Side-chain substitutions in a minibinder against CDG1D

The starting design is a 70-residue minibinder whose two helices, joined by a short loop, lie against a largely helical surface of CDG1D from Komagataeibacter. All structures and changes in binding described here come from computation, not experiment.

Target sequence: MRLTLYTDYSIRTLIYLGQNPGRRVAIQEIAATHRISQNHLVKVVNRLSSNGVILARRGRSGGLELAGAPHQIIIGDIIRLMEADMGKIVSCNPENGQACVLADACRLQGLFAKSVNAFMSVLDRITLHDILHEPKKL

Starting design: DEEFEELLRIARRILRELRALARAMERSGGGGSYELLFRLLRLFRRFFELIREWRRMMRRRRRRRRRRRQ

The predicted pose of the binder on its target:
Amino acid sequence: MRLTLYTDYSIRTLIYLGQNPGRRVAIQEIAATHRISQNHLVKVVNRLSSNGVILARRGRSGGLELAGAPHQIIIGDIIRLMEADMGKIVSCNPENGQACVLADACRLQGLFAKSVNAFMSVLDRITLHDILHEPKKL
Amino acid sequence: DEEFEELLRIARRILRELRALARAMERSGGGGSYELLFRLLRLFRRFFELIREWRRMMRRRRRRRRRRRQ
């Protein structure tokens, strides 16, 4: 599970692009600003682009930009995109479906499902717009 | 089983912390969203580490049951 790495980079990428509307941003600029491995950032960018969250253009006038308005980008959707195996964690039946036949496993799985739903309920109420327009720290 | 009960206690604590954080985000009207978001992501990471530990425990218990079958 790489929730903190790729999800973190995705959120930072989207924030940076939202802070720079009206221009295409080079991937190297994002990597330098956040001191992120360019190899990891390329993977993040490819996944965001292939799913229509950002636009990636090649060439000298190329670069990255948001595909839509920040208020249309729900953070919960980004989490689901970057953590594709999250559904497998809450199900008894993925690789280890036999675990569900144990009584104690069912109690734990129920609590895990509730916990994932609680996390996603919070994240589904947050947009990129909300993050970009946060008050200054006081 | 003490291992299961400990994992349940930890999972319930994480869920309580999550709900408290969600209420704090609602009261603040989005203020400090950067910080609140990354606090939420750290809590989420701790949660998934707990799930991995649970899965390792389940593998050990299946192996012990097979060895103890008589």

The binder's first helix runs along target L108, L111, S115 and F119, with salt bridges to target R107 and R125 near its ends. Its second helix sets F44, F47, F48, I51 and W54 against a hydrophobic surface that includes target M86, I89, F112 and F119. Each mutant is made from, and compared with, the best design so far, called the reference. Substitutions are always in the binder.

L7M/L43D is predicted to bind more weakly than the starting design. Binder L7 only grazes target L108, whereas L43 rests on target F119. The mutant has no reliable pose, so its contacts are unknown, but a charged aspartate beside that aromatic ring is a plausible cost.

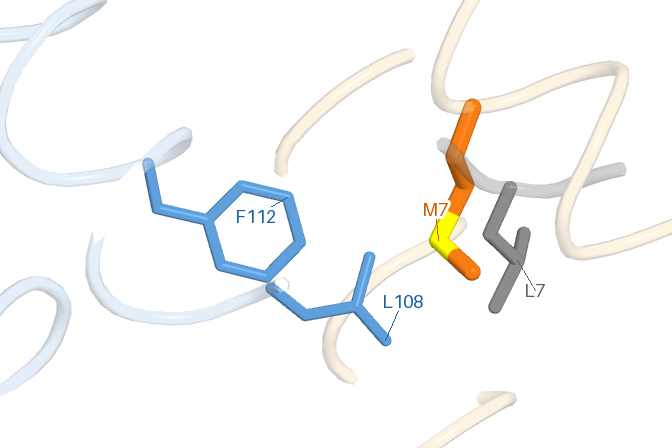
L7M overlaid on the earlier design's pose near target L108 and F112, with the old side chain gray, the new one orange and target residues blue. Only one of the repeated predictions is pictured each time, with dashes for its possible hydrogen bonds; the discussion ignores those that don't recur across predictions.

G32M/Y34N leaves predicted affinity about the same. Methionine in the loop reaches target I126, while asparagine gives up the tyrosine's packing against target I15 and I131 and the backbone hydrogen bond to target E134. Gain and loss may cancel, and neither substitution is kept.

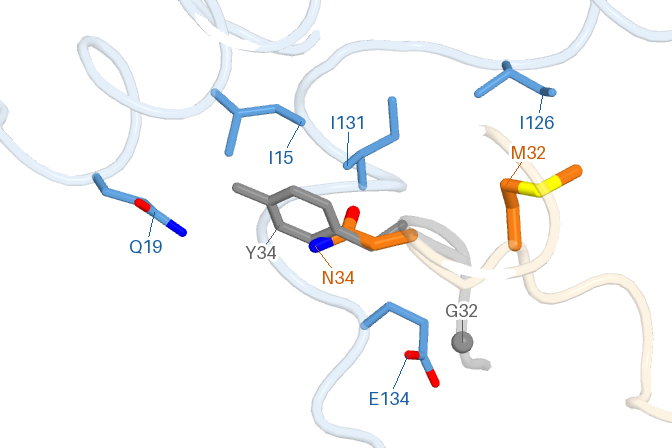
Y34N and G32M with target I15, Q19, I126, I131 and E134.

L18M is predicted to bind about as well as the reference, which stays. The side chain still meets target F119 and trades target A118 for S115, suggesting that either flexible hydrophobic residue suits this spot.

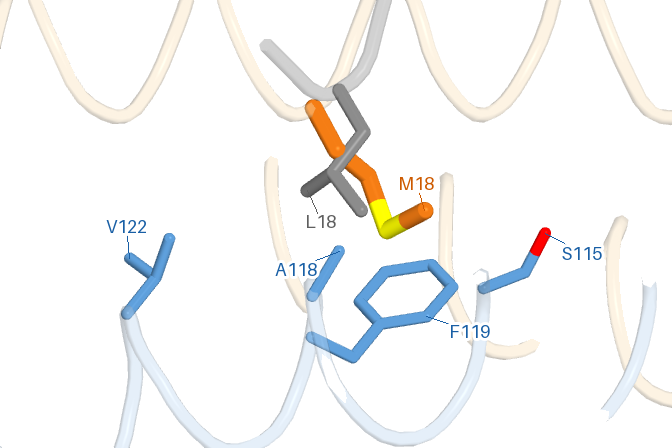
L18M beside target S115, A118, F119 and V122.

L8F/L43D is a poorer predicted binder. The original leucines contact target L108 and F119 respectively, and the mutant cannot be placed with confidence. L43D is shared with the earlier weak mutant, making it the likelier cause, though a bulky ring at position 8 could also interfere.

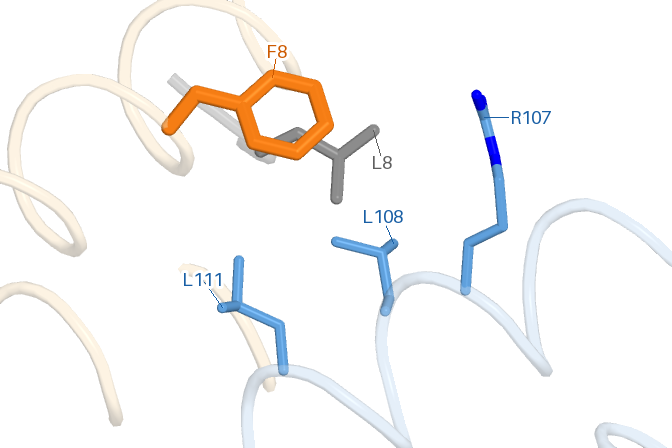
L8F overlaid on the earlier design's pose, near target R107, L108 and L111.

M25L/L50Y is predicted to destabilize the complex. Binder M25 lies against target V122 and I126, and L50 just brushes target F112. A branched leucine or a larger tyrosine might fit badly, but there is no dependable pose to explain the result.

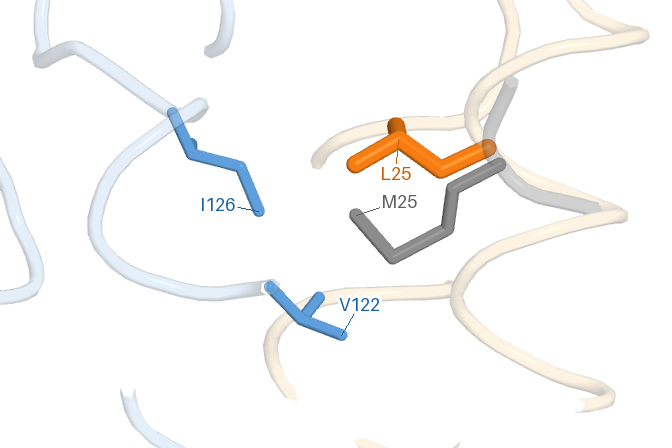
M25L with target V122 and I126.

With R55Y, predicted affinity is essentially unchanged, and the reference stands. Arginine leans on target I89, whereas tyrosine finds no lasting partner. Contacts appearing elsewhere, including binder R61 with target L102, may compensate, or the original contact may matter little.

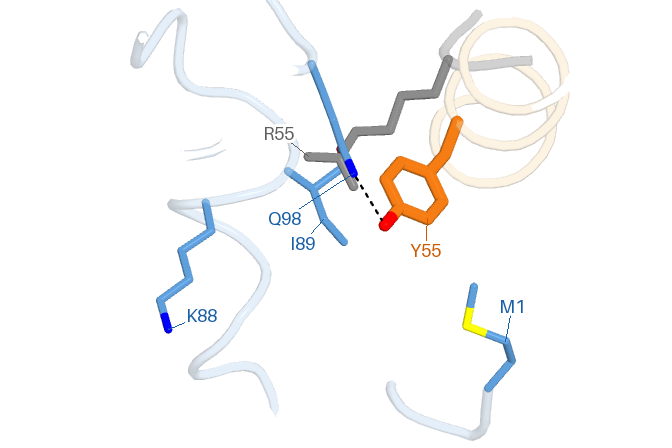
R55Y near target M1, K88, I89 and Q98.

L43S/W54F also makes little difference to predicted binding and is not kept. Phenylalanine preserves the tryptophan's contacts with target A105, L108 and F112 and adds Q109, while serine lets go of target F119. That this loss is tolerated suggests the trouble with L43D is its charge more than missing packing.

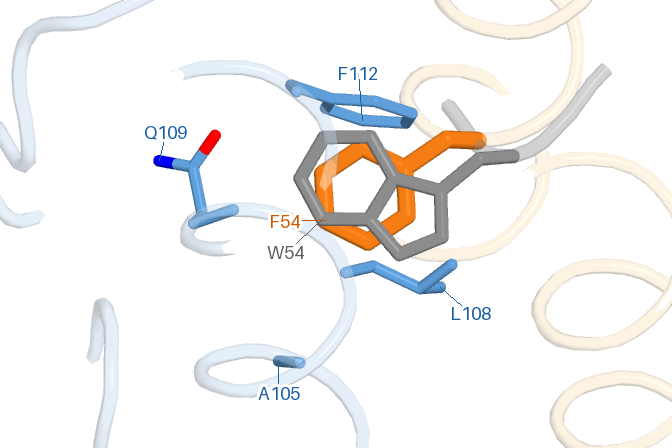
W54F among target A105, L108, Q109 and F112.

W54Y is predicted to bind more tightly and becomes the reference. Tyrosine loses target A105 but sits against L108, Q109 and F112, and forms a hydrogen bond to Q109. Phenylalanine reaches the same residues without that bond, so the hydroxyl is the likely advantage, although the accompanying L43S clouds the comparison.

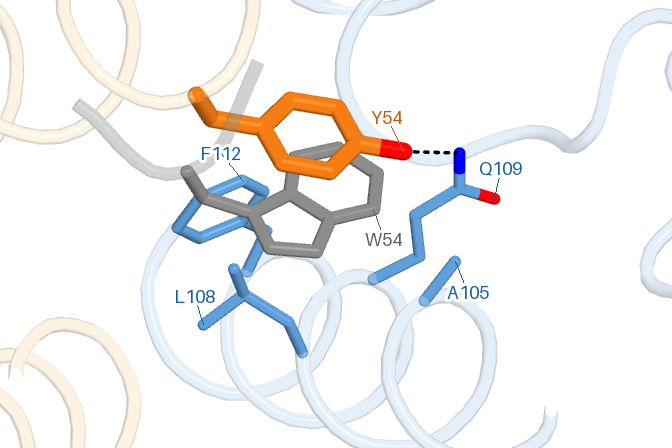
W54Y among target A105, L108, Q109 and F112.

Predicted affinity decreases with S33A/L36M. In the binder's loop, serine skims target I131 and E134, while alanine settles against target D130. Position 36 has no persistent target contact before or after. A methyl group beside a carboxylate, or an altered loop shape, could be responsible, but the contacts do not settle it.

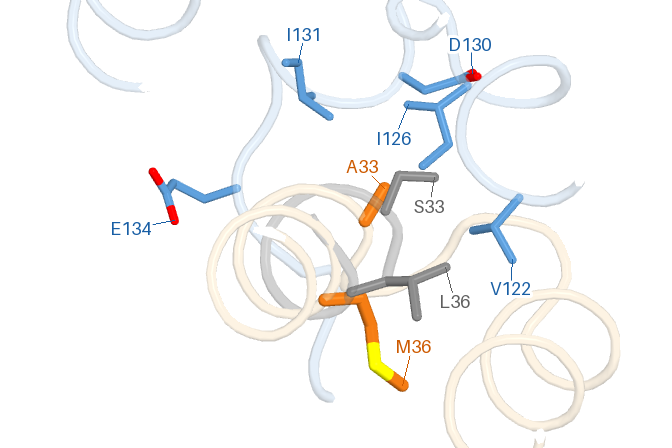
S33A and L36M with target V122, I126, D130, I131 and E134.

L7H/F47Y is predicted to bind more weakly. Histidine largely withdraws from target L108, which L7 contacts in the current reference. Tyrosine keeps target F112, S115 and V116 and hydrogen-bonds to the F112 backbone, but loses F119. The new bond apparently fails to repay the hydrophobic packing lost at one or both positions.

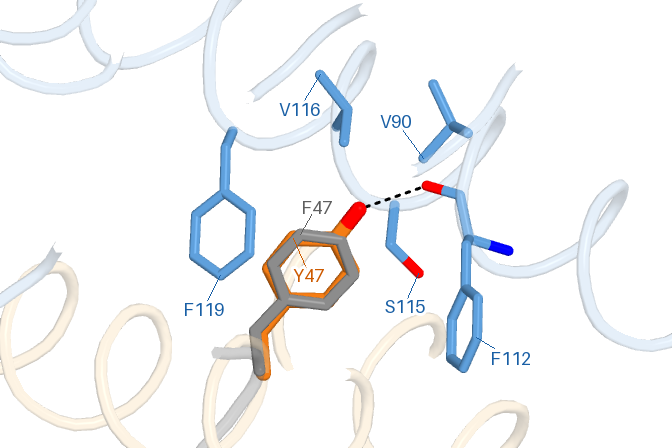
F47Y with target V90, F112, S115, V116 and F119.

Y34E/R45A is a better predicted binder, and both substitutions carry forward. Glutamate lies against target I15 and I131, but loses the backbone hydrogen bond to target E134 and sits near that residue's like charge. Alanine keeps target T4 while giving up a salt bridge to target D8. These local changes do not explain the gain. Binder F44 newly reaches target M120 and L123, so the helix may seat better overall.

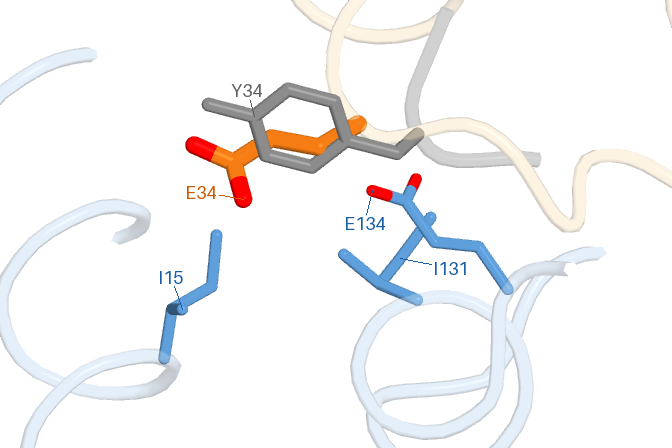
Y34E beside target I15, I131 and E134.

Predicted affinity increases with F48M/R62M, which becomes the reference. Binder F48 touches target M1, L3, M86 and I89, and methionine retains only I89. At position 62, an arginine without a steady partner becomes a methionine that grazes target Q98. The contacts offer no clear reason for the gain; less crowding at 48 or less charge in the arginine-rich tail might contribute.

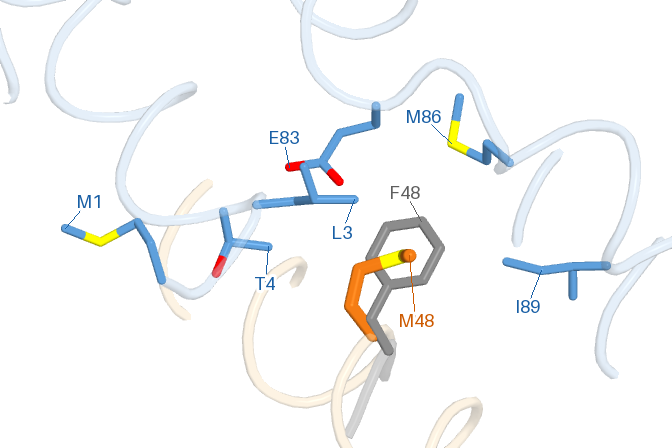
F48M with target M1, L3, T4, E83, M86 and I89.

For L7R/L18F, predicted affinity is lower. Arginine abandons target L108, and phenylalanine keeps target F119 while shifting from A118 to V122. Binder F4 also loses target D104 and A105, which suggests that the start of the first helix loosens, though either substitution could cause that.

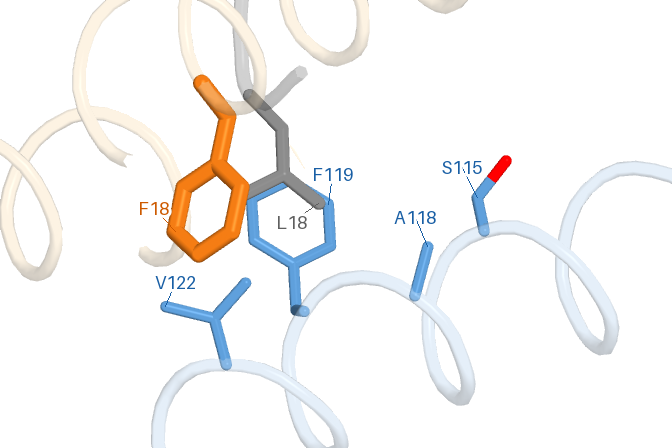
L18F beside target S115, A118, F119 and V122.

E5R/S33T is predicted to destabilize the complex. Arginine removes a like-charge pairing with target D104, but also the salt bridge to target R107, and finds no stable contact of its own. Threonine moves against target D130, as alanine does in the weaker S33A/L36M. Both the lost bridge and the loop change are plausible costs.

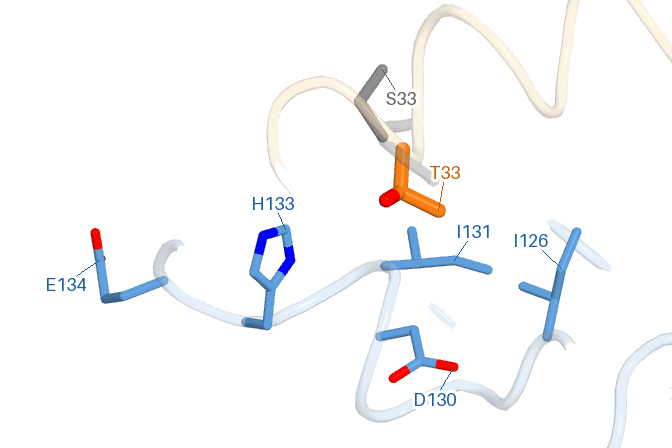
S33T near target I126, D130, I131, H133 and E134.

G32A/R65H has about the same predicted affinity as the reference and is set aside. Alanine reaches target I126, where glycine only skirts target D130, I131 and E134, and histidine firms up a marginal contact with target V101. This extra packing at the edges seems to add little here.

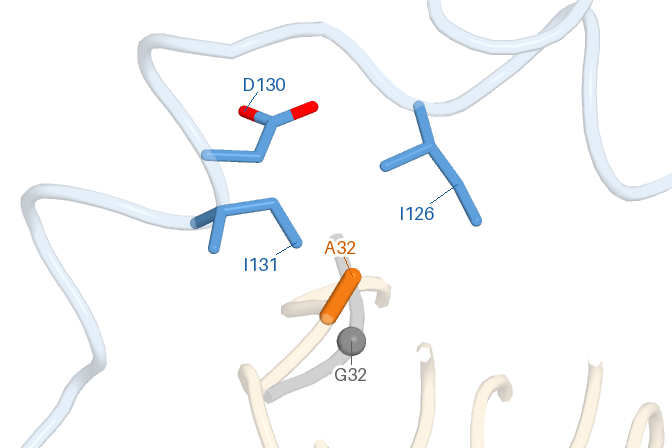
G32A with target I126, D130 and I131.

F44Y/F47Y is a poorer predicted binder. Position 44 exchanges target I79 for T4, and position 47 loses target V116 while gaining a hydrogen bond to target S115. Both rings still touch target F119. Burying hydroxyls in this largely nonpolar patch probably costs more than the bond returns, consistent with the other mutant containing F47Y.

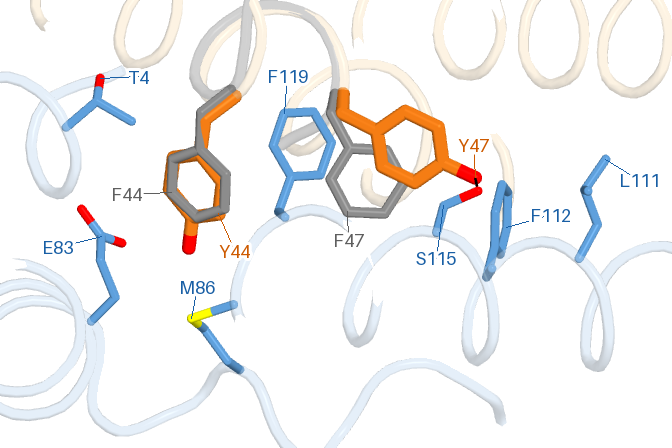
F44Y and F47Y with target T4, E83, M86, F112, S115 and F119.

L8E/G32A is predicted to stabilize the complex and is adopted. Leucine lies against target R107 and L108, whereas glutamate forms a salt bridge with R107, taking over from binder E5. Binder R12 now rests on target L111 and no longer sits close to R107, and alanine again meets target I126. Since G32A brings no gain alongside R65H, the improved charge arrangement is an attractive explanation, but L8E is never tested alone.

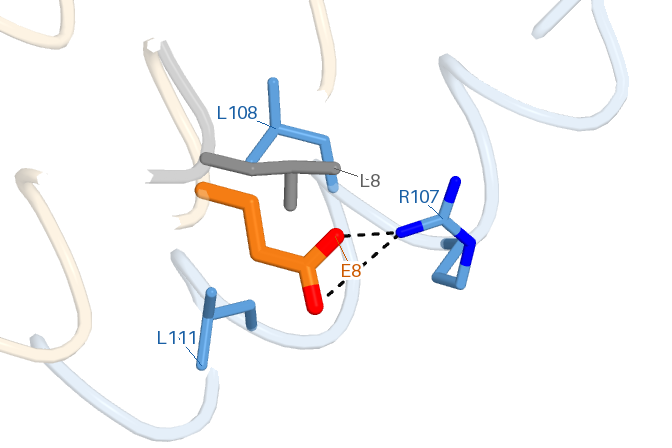
L8E beside target R107, L108 and L111.

The best design overall is L8E/G32A/Y34E/R45A/F48M/W54Y/R62M. It is a far better predicted binder than the starting design, and its interface is modelled with confidence.

Final design: DEEFEELERIARRILRELRALARAMERSGGGASEELLFRLLRLFARFMELIREYRRMMRRRMRRRRRRRQ

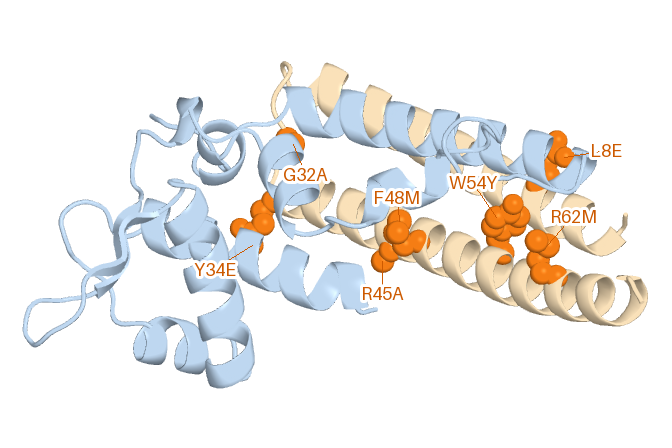
The final complex, with the target pale blue, the binder pale orange and side chains that differ from the start as orange spheres.

The predictions favor a hydrophobic center, with binder L18, L40, F44 and F47 around target F119, and F47 and I51 against target F112. Phenylalanine appears preferable to tyrosine at 44 and 47, while 18 accepts leucine or methionine. Polar groups do well toward the edge where they have a partner: tyrosine at 54 for target Q109, the only gain traced to a single substitution, and probably glutamate at 8 for target R107. Alanine at 32 and 45, glutamate at 34 and methionine at 48 and 62 are supported only as members of pairs.

The predictions also favor keeping binder L7 on target L108 and serine at 33, and avoiding aspartate at 43, arginine at 5 and the M25L/L50Y combination, though all of this evidence comes from double mutants. An added hydrogen bond is not enough to raise predicted affinity when hydrophobic packing is given up along with it.